Target, the ImpA N-terminal domain-containing protein from Pseudomonas (possibly one domain of it): MSEVEGLITRLQQCADGFRLGHDVEAAMTMVQLIEAAQAVIDSAAPEQRQDWEALLGLMFECQQGQNWLALADYLQYECVELLRCVGIR
Starting binder, an 89-residue minibinder: MKKFKFKSKQELVAFLQDAVKKASDKSGDKLSRSSRIVEKAFERLIDYFDENDNEEVFERVARIAQEIAESKSPSAILALKINAFLLEQ

This is the structural model for those sequences.
Amino acid sequence: MSEVEGLITRLQQCADGFRLGHDVEAAMTMVQLIEAAQAVIDSAAPEQRQDWEALLGLMFECQQGQNWLALADYLQYECVELLRCVGIR
Amino acid sequence: MKKFKFKSKQELVAFLQDAVKKASDKSGDKLSRSSRIVEKAFERLIDYFDENDNEEVFERVARIAQEIAESKSPSAILALKINAFLLEQ
């Protein structure tokens, strides 16, 4: 429906891809979704932008350590929650 | 669209190393997790480029370098993109 709700749905699907072991495909999709999410976050309050930056760092560490399940959790829960807070008027 | 043309592998590597230095300087003292993340990602990209020196690899690395030069994205997103590119390889 809304652009943000579409992003949330795709983030949840991306997290499922990681949990199913489709690491490479999910990682490529994740980058596209994160770039789209960044455009939403650019209009957010400073604290939300700071939370986003910290979250990206945690996700990078997961990606480097190949901790795909933790990465999926960040996508499904932390990323989605932040986008819902920013996307609500 | 602005396009950067690099005449040699050495020129491109020097540009990447300079871009990493400038990104570290912008974040202030060093600190930041974004700077360390970007440095880790660039080291891996340069290593890959050193081992895969052909025209196709050169053009892909040059595109990444151009994105760095034009990027308004946080450094963490760029590091995630580099990691996804390397994972795909």

The site is a mostly helical surface on the target. Its greasy part includes Val24, Ala27, Met28, Val31, Ile34, Leu56, Phe60 and Trp68. Polar and acidic side chains, among them Glu35, Gln38 and Gln63, sit between and around these.

The starting binder, which is the first baseline, meets this surface mainly with helix 4. Ile77 lies against target Ile34, Gln38 and Leu56; Ala76 also reaches Leu56; Ala79 and Leu80 touch Phe60. Lys81 pairs with Glu35, Asn83 hydrogen-bonds to Gln63, Leu87 covers Val24 and Trp68, and Glu88 contacts Met28. From helix 2, Ile37 and Lys40 reach Phe60, and from a loop Pro74 meets Gln38.

Structures and binding effects here are all computed, not measured, and may be wrong.

### Candidate 1: Ile77→Met + Ala79→Tyr + Lys81→Arg

With these three helix 4 mutations, predicted binding is weaker than the baseline's. In the baseline, Ile77 contacts target Ile34, Gln38 and Leu56, Ala79 touches Phe60, and Lys81 pairs with Glu35. The variant's modelled placement is too uncertain to show what replaces them. Tyrosine is much larger than alanine, so crowding at position 79 is one possible cause. The baseline stays.

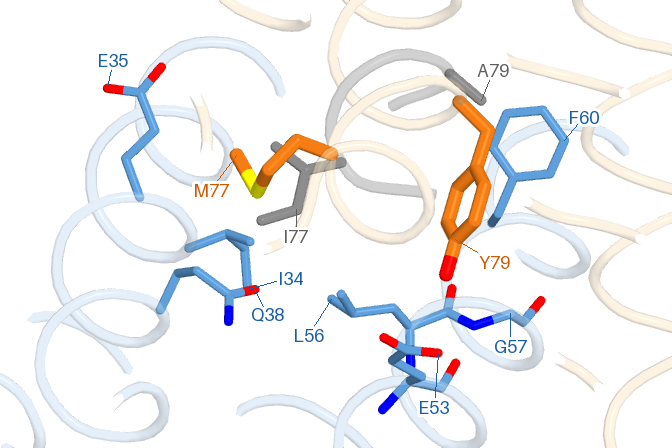
Ile77→Met and Ala79→Tyr near target Ile34, Gln38, Leu56 and Phe60, with the old side chain gray, the new one orange and target residues blue. These views use one predicted model apiece and draw its polar contacts as dashes; the text follows the consensus of the predictions, so the two can differ.

### Candidate 2: Ile37→Val + Ile77→Met + Ala79→Val

This trio is disfavored by the calculation, and the baseline is kept. Ile37, on helix 2, starts out against target Gly57 and Phe60, the latter shared with Ala79. Again the variant has no dependable pose, so its new contacts can't be read. Valine is smaller than isoleucine, which may leave less contact at position 37, but the three mutations can't be separated.

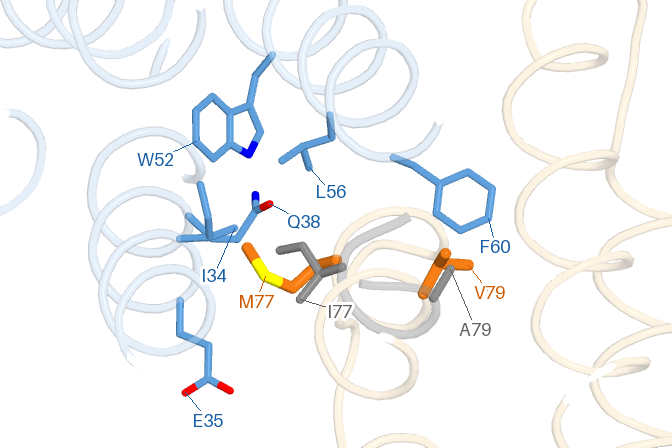
Ile77→Met and Ala79→Val beside target Ile34, Gln38, Leu56 and Phe60.

### Candidate 3: Ile37→Val + Leu80→Gln + Ala84→Tyr

Predicted binding is reduced, so nothing is carried forward. Leu80 rests on target Phe60 in the baseline, while Ala84 only skims Ala27, Val31 and Gln63. Where the new side chains go is unresolved. Glutamine puts a polar group where leucine met an aromatic ring, a plausible but unproven part of the loss.

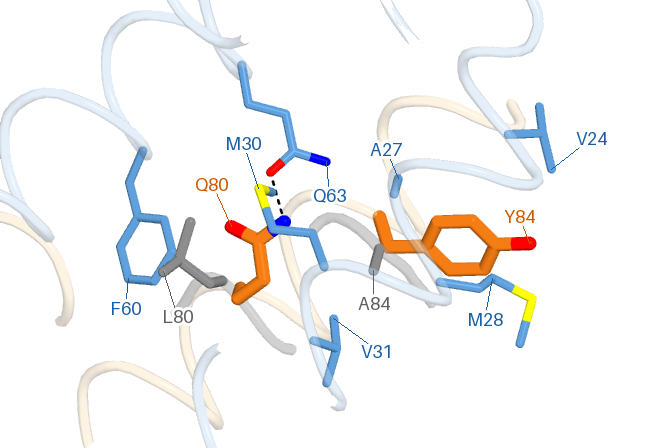
Leu80→Gln and Ala84→Tyr near target Ala27, Val31, Phe60 and Gln63.

### Candidate 4: Lys81→Met + Glu88→Ile

This pair is inferior by the score, and the baseline stands. Lys81 lies along target Val31 and forms a salt bridge with Glu35; Glu88, near the end of helix 4, contacts Met28. Methionine can't keep the salt bridge because it has no charge, which probably hurts. The uncertain pose leaves the effect of Ile88 open.

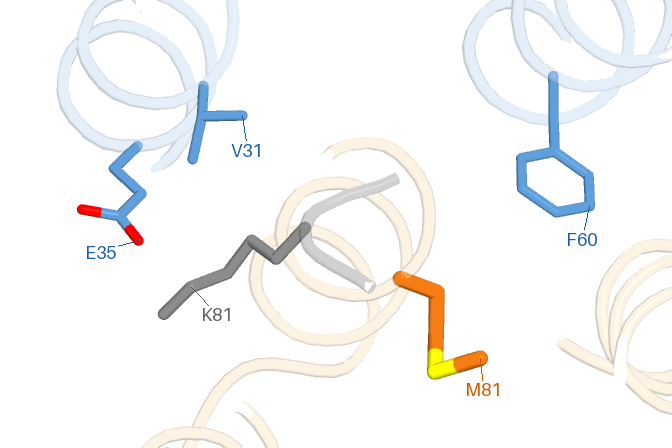
Lys81→Met near target Val31, Glu35 and Phe60.

### Candidate 5: Ala84→Leu + Glu88→Asp

The two mutations together are predicted to diminish binding, and neither is kept. Ala84 sits close to target Ala27, Val31 and Gln63 without firm contact, and Glu88 touches Met28. No reliable new contacts are available. Leucine's extra bulk may fit poorly at position 84, though the shorter Asp88 could equally contribute.

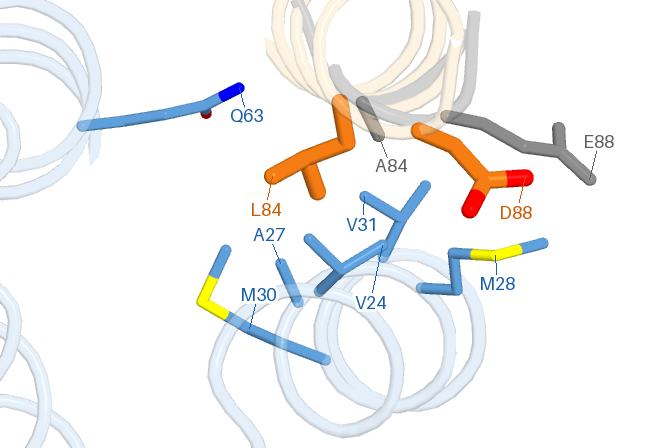
Ala84→Leu and Glu88→Asp near target Val24, Ala27, Met28, Val31 and Gln63.

### Candidate 6: Arg33→Tyr + Leu80→Met

Here predicted binding is improved, and both mutations join the baseline. Arg33, on helix 2, has no lasting contact with the target, whereas Tyr33 lies on Gly57 and Phe60 and its side chain hydrogen-bonds to the backbone of Gly57. Met80 widens Leu80's contact with Phe60 to include Ile34, Met59 and Gln63, and the binder's backbone at position 80 hydrogen-bonds to Gln63. In exchange, Ile37 loses Gly57, and Lys40 and Asn83 lose Phe60. The added aromatic and hydrophobic contact likely helps, but the two mutations aren't tested apart.

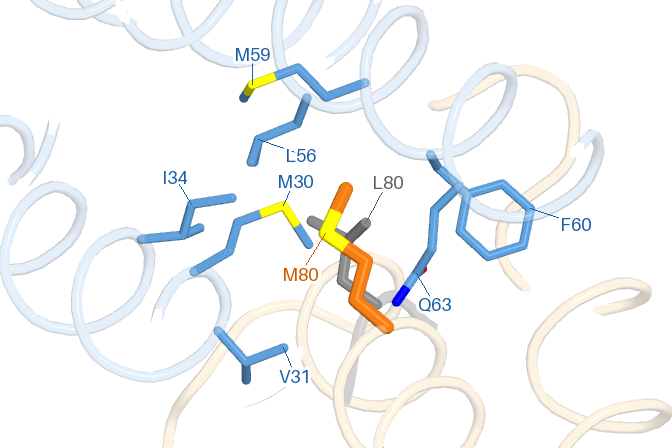
Leu80→Met among target Ile34, Met59, Phe60 and Gln63.

### Candidate 7: Leu31→Met + Glu88→Leu

Predicted binding is weaker than that of the new baseline, which remains in place. Leu31, in a loop, touches target Glu53, and Met31 loses that contact. At position 88, leucine keeps the contact with Val24 and adds Met28. More hydrophobic contact at 88 therefore doesn't bring a better result, and the lost loop contact is only a possible reason.

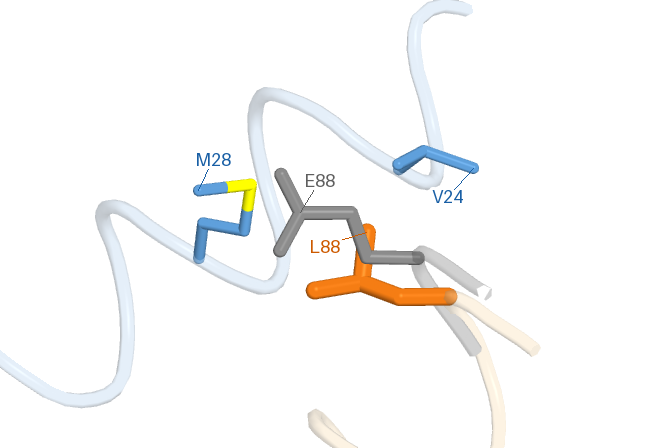
Glu88→Leu beside target Val24 and Met28.

### Candidate 8: Gln17→Arg + Ala41→Gln + Tyr48→Phe

By a wide margin, this triple is superior by the score, and it becomes the baseline. Only position 41, on helix 2, makes new contact: Ala41 is idle, while Gln41 reaches target Phe60. Positions 17 and 48 touch nothing on the target before or after. Elsewhere Tyr33 gains a hydrogen bond to Glu61, and Ser73 loses one to Glu35. The longer Gln41 probably contributes through its new contact, but the size of the gain can't be assigned to it alone.

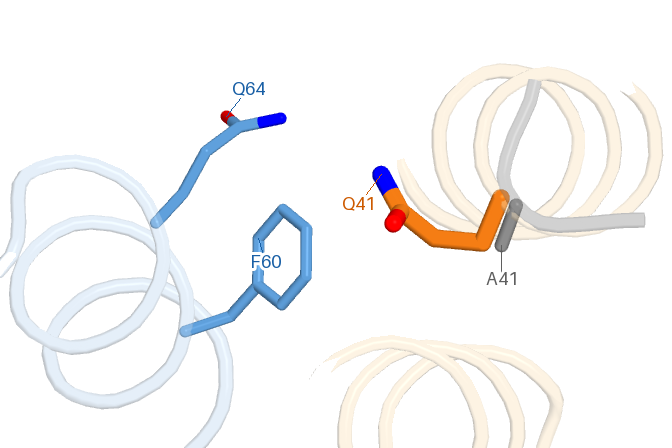
Ala41→Gln near target Phe60 and Gln64.

### Candidate 9: Gln41→Asn + Leu87→Arg + Glu88→Ile

Predicted binding is greatly reduced, and the baseline is unchanged. Asn41 still touches target Phe60. At position 87, leucine's contact with Trp68 gives way to a salt bridge between Arg87 and Asp23, and Ile88 keeps Met28 but loses Val24. A likely reading is that the new charge pair doesn't repay the lost hydrophobic contact, although all three mutations arrive together.

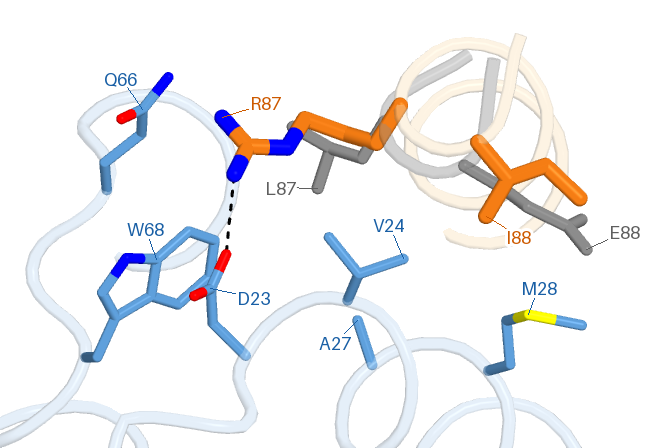
Leu87→Arg and Glu88→Ile near target Asp23, Val24, Met28 and Trp68.

### Candidate 10: Ile77→Met + Ala84→Gly

This pair is strongly disfavored by the calculation and isn't adopted. Met77 holds on to target Ile34, Glu35 and Leu56 but loses Gln38. Gly84 gives up Ala84's contact with Ala27 and comes only loosely near Gln63. Other contacts shift too: Lys81 loses Val31, Leu87 loses Trp68, and Met80 trades Leu56 for Met30, while Asn83 gains Phe60. Glycine loosens helices as well as removing a side chain, which may explain part of this spread.

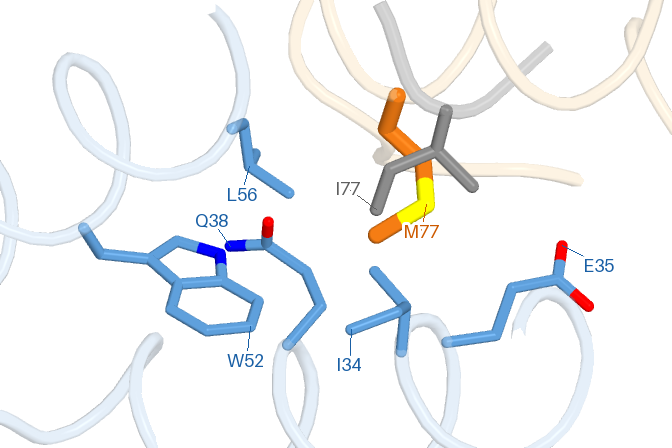
Ile77→Met near target Ile34, Glu35, Gln38 and Leu56.

### Candidate 11: Ile37→Leu + Lys81→Pro

Predicted binding is far weaker, and the baseline holds. Before the change, Ile37 rests on target Phe60, and Lys81 contacts Val31 and pairs with Glu35. The variant has no trustworthy pose. Proline removes the positive charge and is a poor fit within a helix, so it's the likelier culprit, though Leu37 isn't cleared.

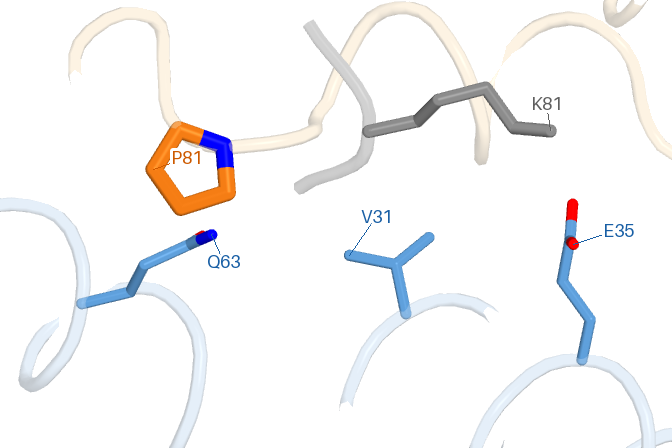
Lys81→Pro, laid onto the earlier design's pose, near target Val31, Glu35 and Gln63.

### Candidate 12: Arg60→Lys + Asn83→Ser

The two mutations are predicted to boost binding, and both enter the baseline. Position 60, on helix 3, has no steady contact with the target in either form. Asn83 contacts and hydrogen-bonds to target Gln63; Ser83 keeps that hydrogen bond and adds one to Gln64. Met80 gains Met30 but loses Leu56 and Gln63 as side-chain neighbors. Small, polar serine seems to suit the two glutamines, though Lys60 may also play a part.

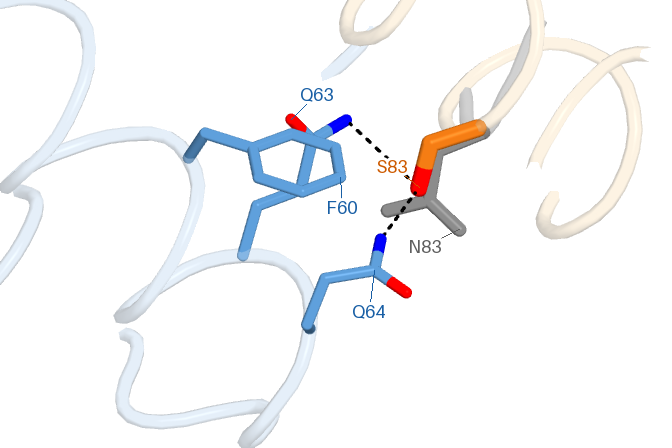
Asn83→Ser near target Phe60, Gln63 and Gln64.

### Candidate 13: Val20→Glu + Ile37→Val

Predicted binding is reduced, so the baseline stays as it is. Position 20, on helix 1, doesn't touch the target with either residue. Val37 still meets target Phe60, and Tyr33 gains contact with Phe60 while losing its hydrogen bond to Glu61. Valine's smaller side chain may support this region less well, but the evidence is indirect.

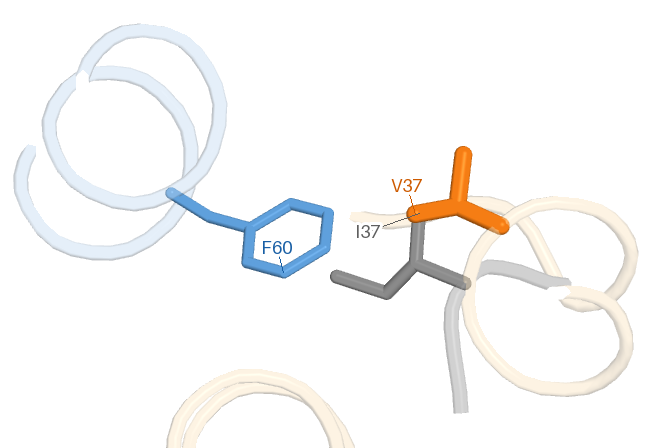
Ile37→Val beside target Phe60.

### Candidate 14: Ser71→Lys + Leu87→Gln

This pair falls far below the baseline in predicted binding and goes no further. Ser71, in a loop, has only a passing contact with target Glu35, which Lys71 lacks. Gln87 keeps Val24 and Trp68 and adds a hydrogen bond to Asp23. The contact list alone would suggest a gain; polar glutamine may simply suit this hydrophobic spot less well than leucine.

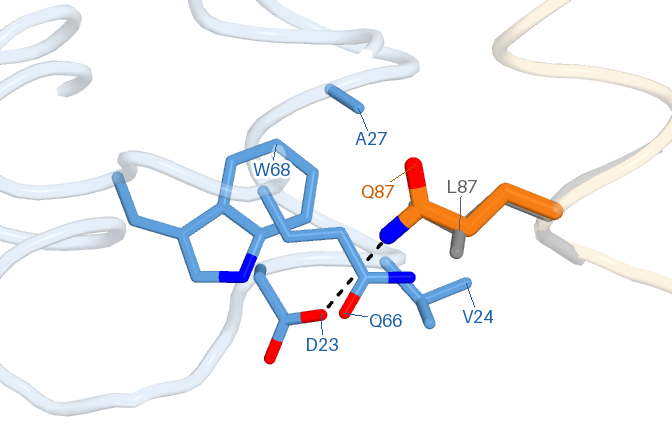
Leu87→Gln near target Asp23, Val24 and Trp68.

### Candidate 15: Lys81→Arg + Glu88→Lys

The calculation puts this pair well below the baseline, which is retained. Arg81 preserves both the contact with target Val31 and the salt bridge with Glu35. Lys88 keeps Val24 and adds Met28. These contacts don't explain the large loss. Position 88 does reverse its charge, but whether that matters here is unclear.

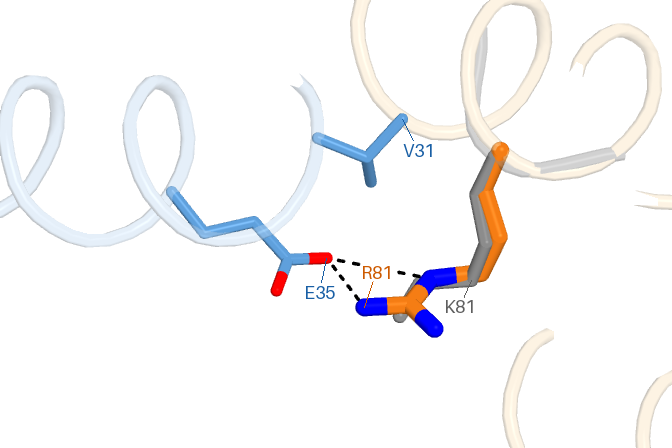
Lys81→Arg near target Val31 and Glu35.

### Candidate 16: Val20→Glu + Ala76→Leu

Predicted binding is essentially unchanged, and the baseline is kept. Glu20 remains away from the target. Leu76 retains Ala76's contact with target Leu56 and adds Phe60, while neighboring Ala79 loses Phe60. One contact with that ring replaces another, which may be why the larger side chain brings no net benefit.

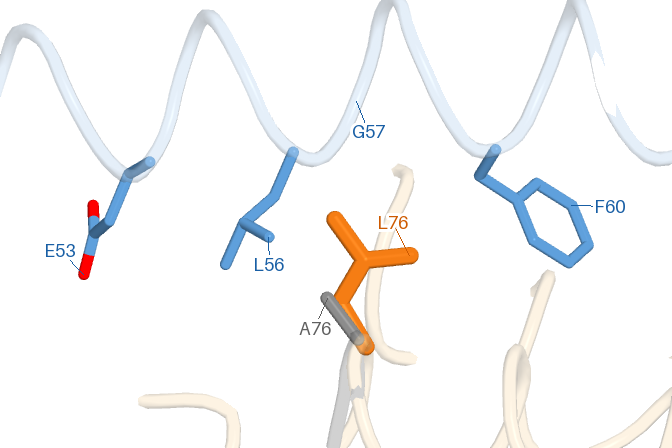
Ala76→Leu near target Leu56, Gly57 and Phe60.

### Candidate 17: Ile77→Leu + Met80→Lys

Predicted binding drops sharply, and neither mutation is kept. Ile77 contacts target Ile34, Glu35, Gln38 and Leu56; Met80 lies on Met30, Met59 and Phe60, with its backbone hydrogen-bonded to Gln63. The new pose is unreliable. A charged lysine is a poor match for the two methionines and the phenylalanine, a probable contributor alongside the change at 77.

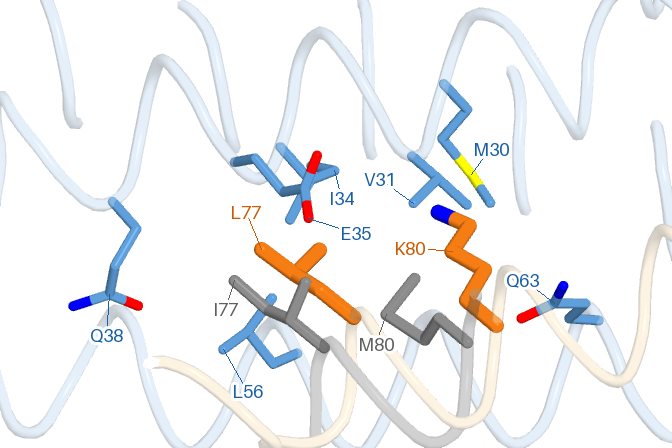
Met80→Lys and Ile77→Leu, laid onto the earlier design's pose, near target Met30, Ile34, Gln38, Leu56 and Gln63.

### Candidate 18: Ile37→Phe + Ala79→Leu

This larger, greasier pair is much inferior by the score, and the baseline remains. Phe37 keeps target Phe60 and adds Glu61 and Gln64; Leu79 still touches Phe60. Pro74 gains Glu53 and Leu56, and Met80 gains Gln63. Against that, Tyr33 loses its hydrogen bond to Glu61 and Ile77 loses Glu35. The added bulk may disturb these neighbors, since extra contacts alone don't help.

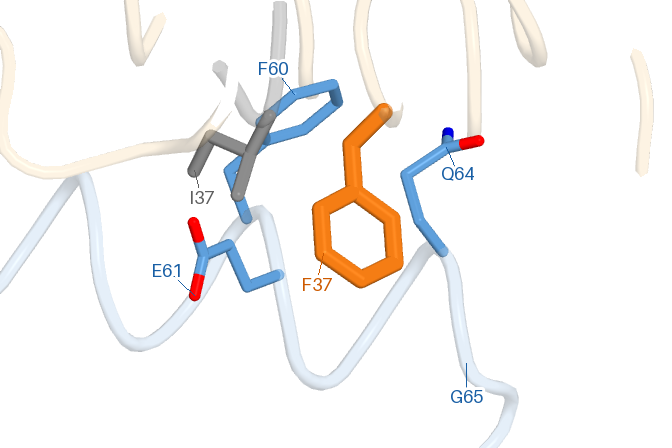
Ile37→Phe near target Phe60, Glu61 and Gln64, with the old binder laid onto the new pose.

### Candidate 19: Ala84→Ile + Glu88→Asp

Predicted binding is much weaker, so the baseline survives intact. Ile84 extends Ala84's contact with target Ala27 to Met28, Val31 and Gln63, and Asp88 still touches Val24. Met80 swaps Met30 for Leu56 and Gln63, while Lys81 gains side-chain contact with Glu35. With more contacts on paper, the loss isn't explained by them; strain from the bulkier isoleucine is only a guess.

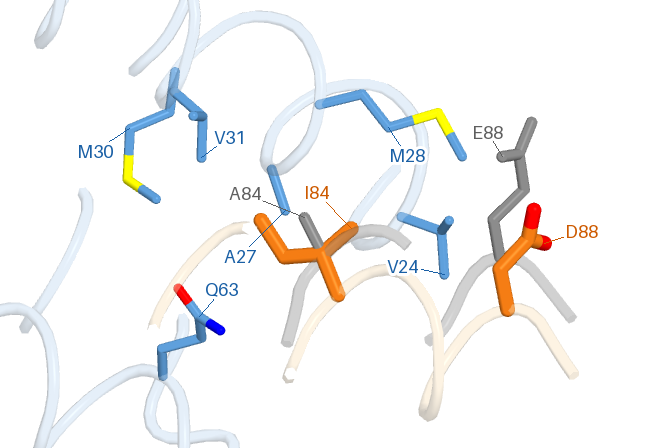
Ala84→Ile and Glu88→Asp near target Val24, Ala27, Met28, Val31 and Gln63.

### The resulting design

The overall best is Candidate 12, which combines Arg33→Tyr, Leu80→Met, Gln17→Arg, Ala41→Gln, Tyr48→Phe, Arg60→Lys and Asn83→Ser. Its predicted binding is far stronger than the starting design's, and its modelled interface is confident.

Best binder: MKKFKFKSKQELVAFLRDAVKKASDKSGDKLSYSSRIVEKQFERLIDFFDENDNEEVFEKVARIAQEIAESKSPSAILAMKISAFLLEQ

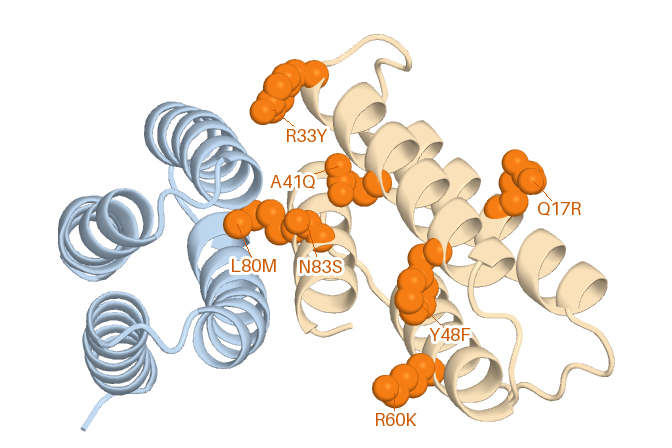
The whole complex, with the target pale blue, the binder pale orange and side chains that differ from the start shown as orange spheres.

### What this target wants from a binder

The predictions favor a mainly hydrophobic helix 4, supported by helix 2. At position 80, methionine suits target Met30, Met59 and Phe60; glutamine and lysine there both appear in weaker candidates. Leucine is favored at 87, against Val24 and Trp68, since neither arginine nor glutamine pays off despite reaching Asp23. Isoleucine is the safest choice at 77 and 37: every substitute tried at either position comes with a loss, though always beside other mutations.

Small residues look best at 79 and 84. Larger side chains at both positions, and glycine at 84, all accompany weaker predictions. Position 76 appears more tolerant, as leucine there leaves the result level.

Polar groups earn their place where they have a partner. Lysine at 81 faces Glu35, and serine at 83 reaches Gln63 and Gln64. Tyrosine at 33 and glutamine at 41 add contacts around Glu61 and Phe60, and both arrive in improved candidates. Arginine at 81 keeps the salt bridge but isn't shown to be an equal substitute, and glutamate at 88 is best left alone, as every replacement coincides with a loss.

What to avoid is charge against the hydrophobic patch, proline or glycine within helix 4, and bulk added merely to collect contacts. Several candidates gain contacts and still fall back. Because the mutations were always tested in groups, these preferences are best treated as starting points for single-mutation tests.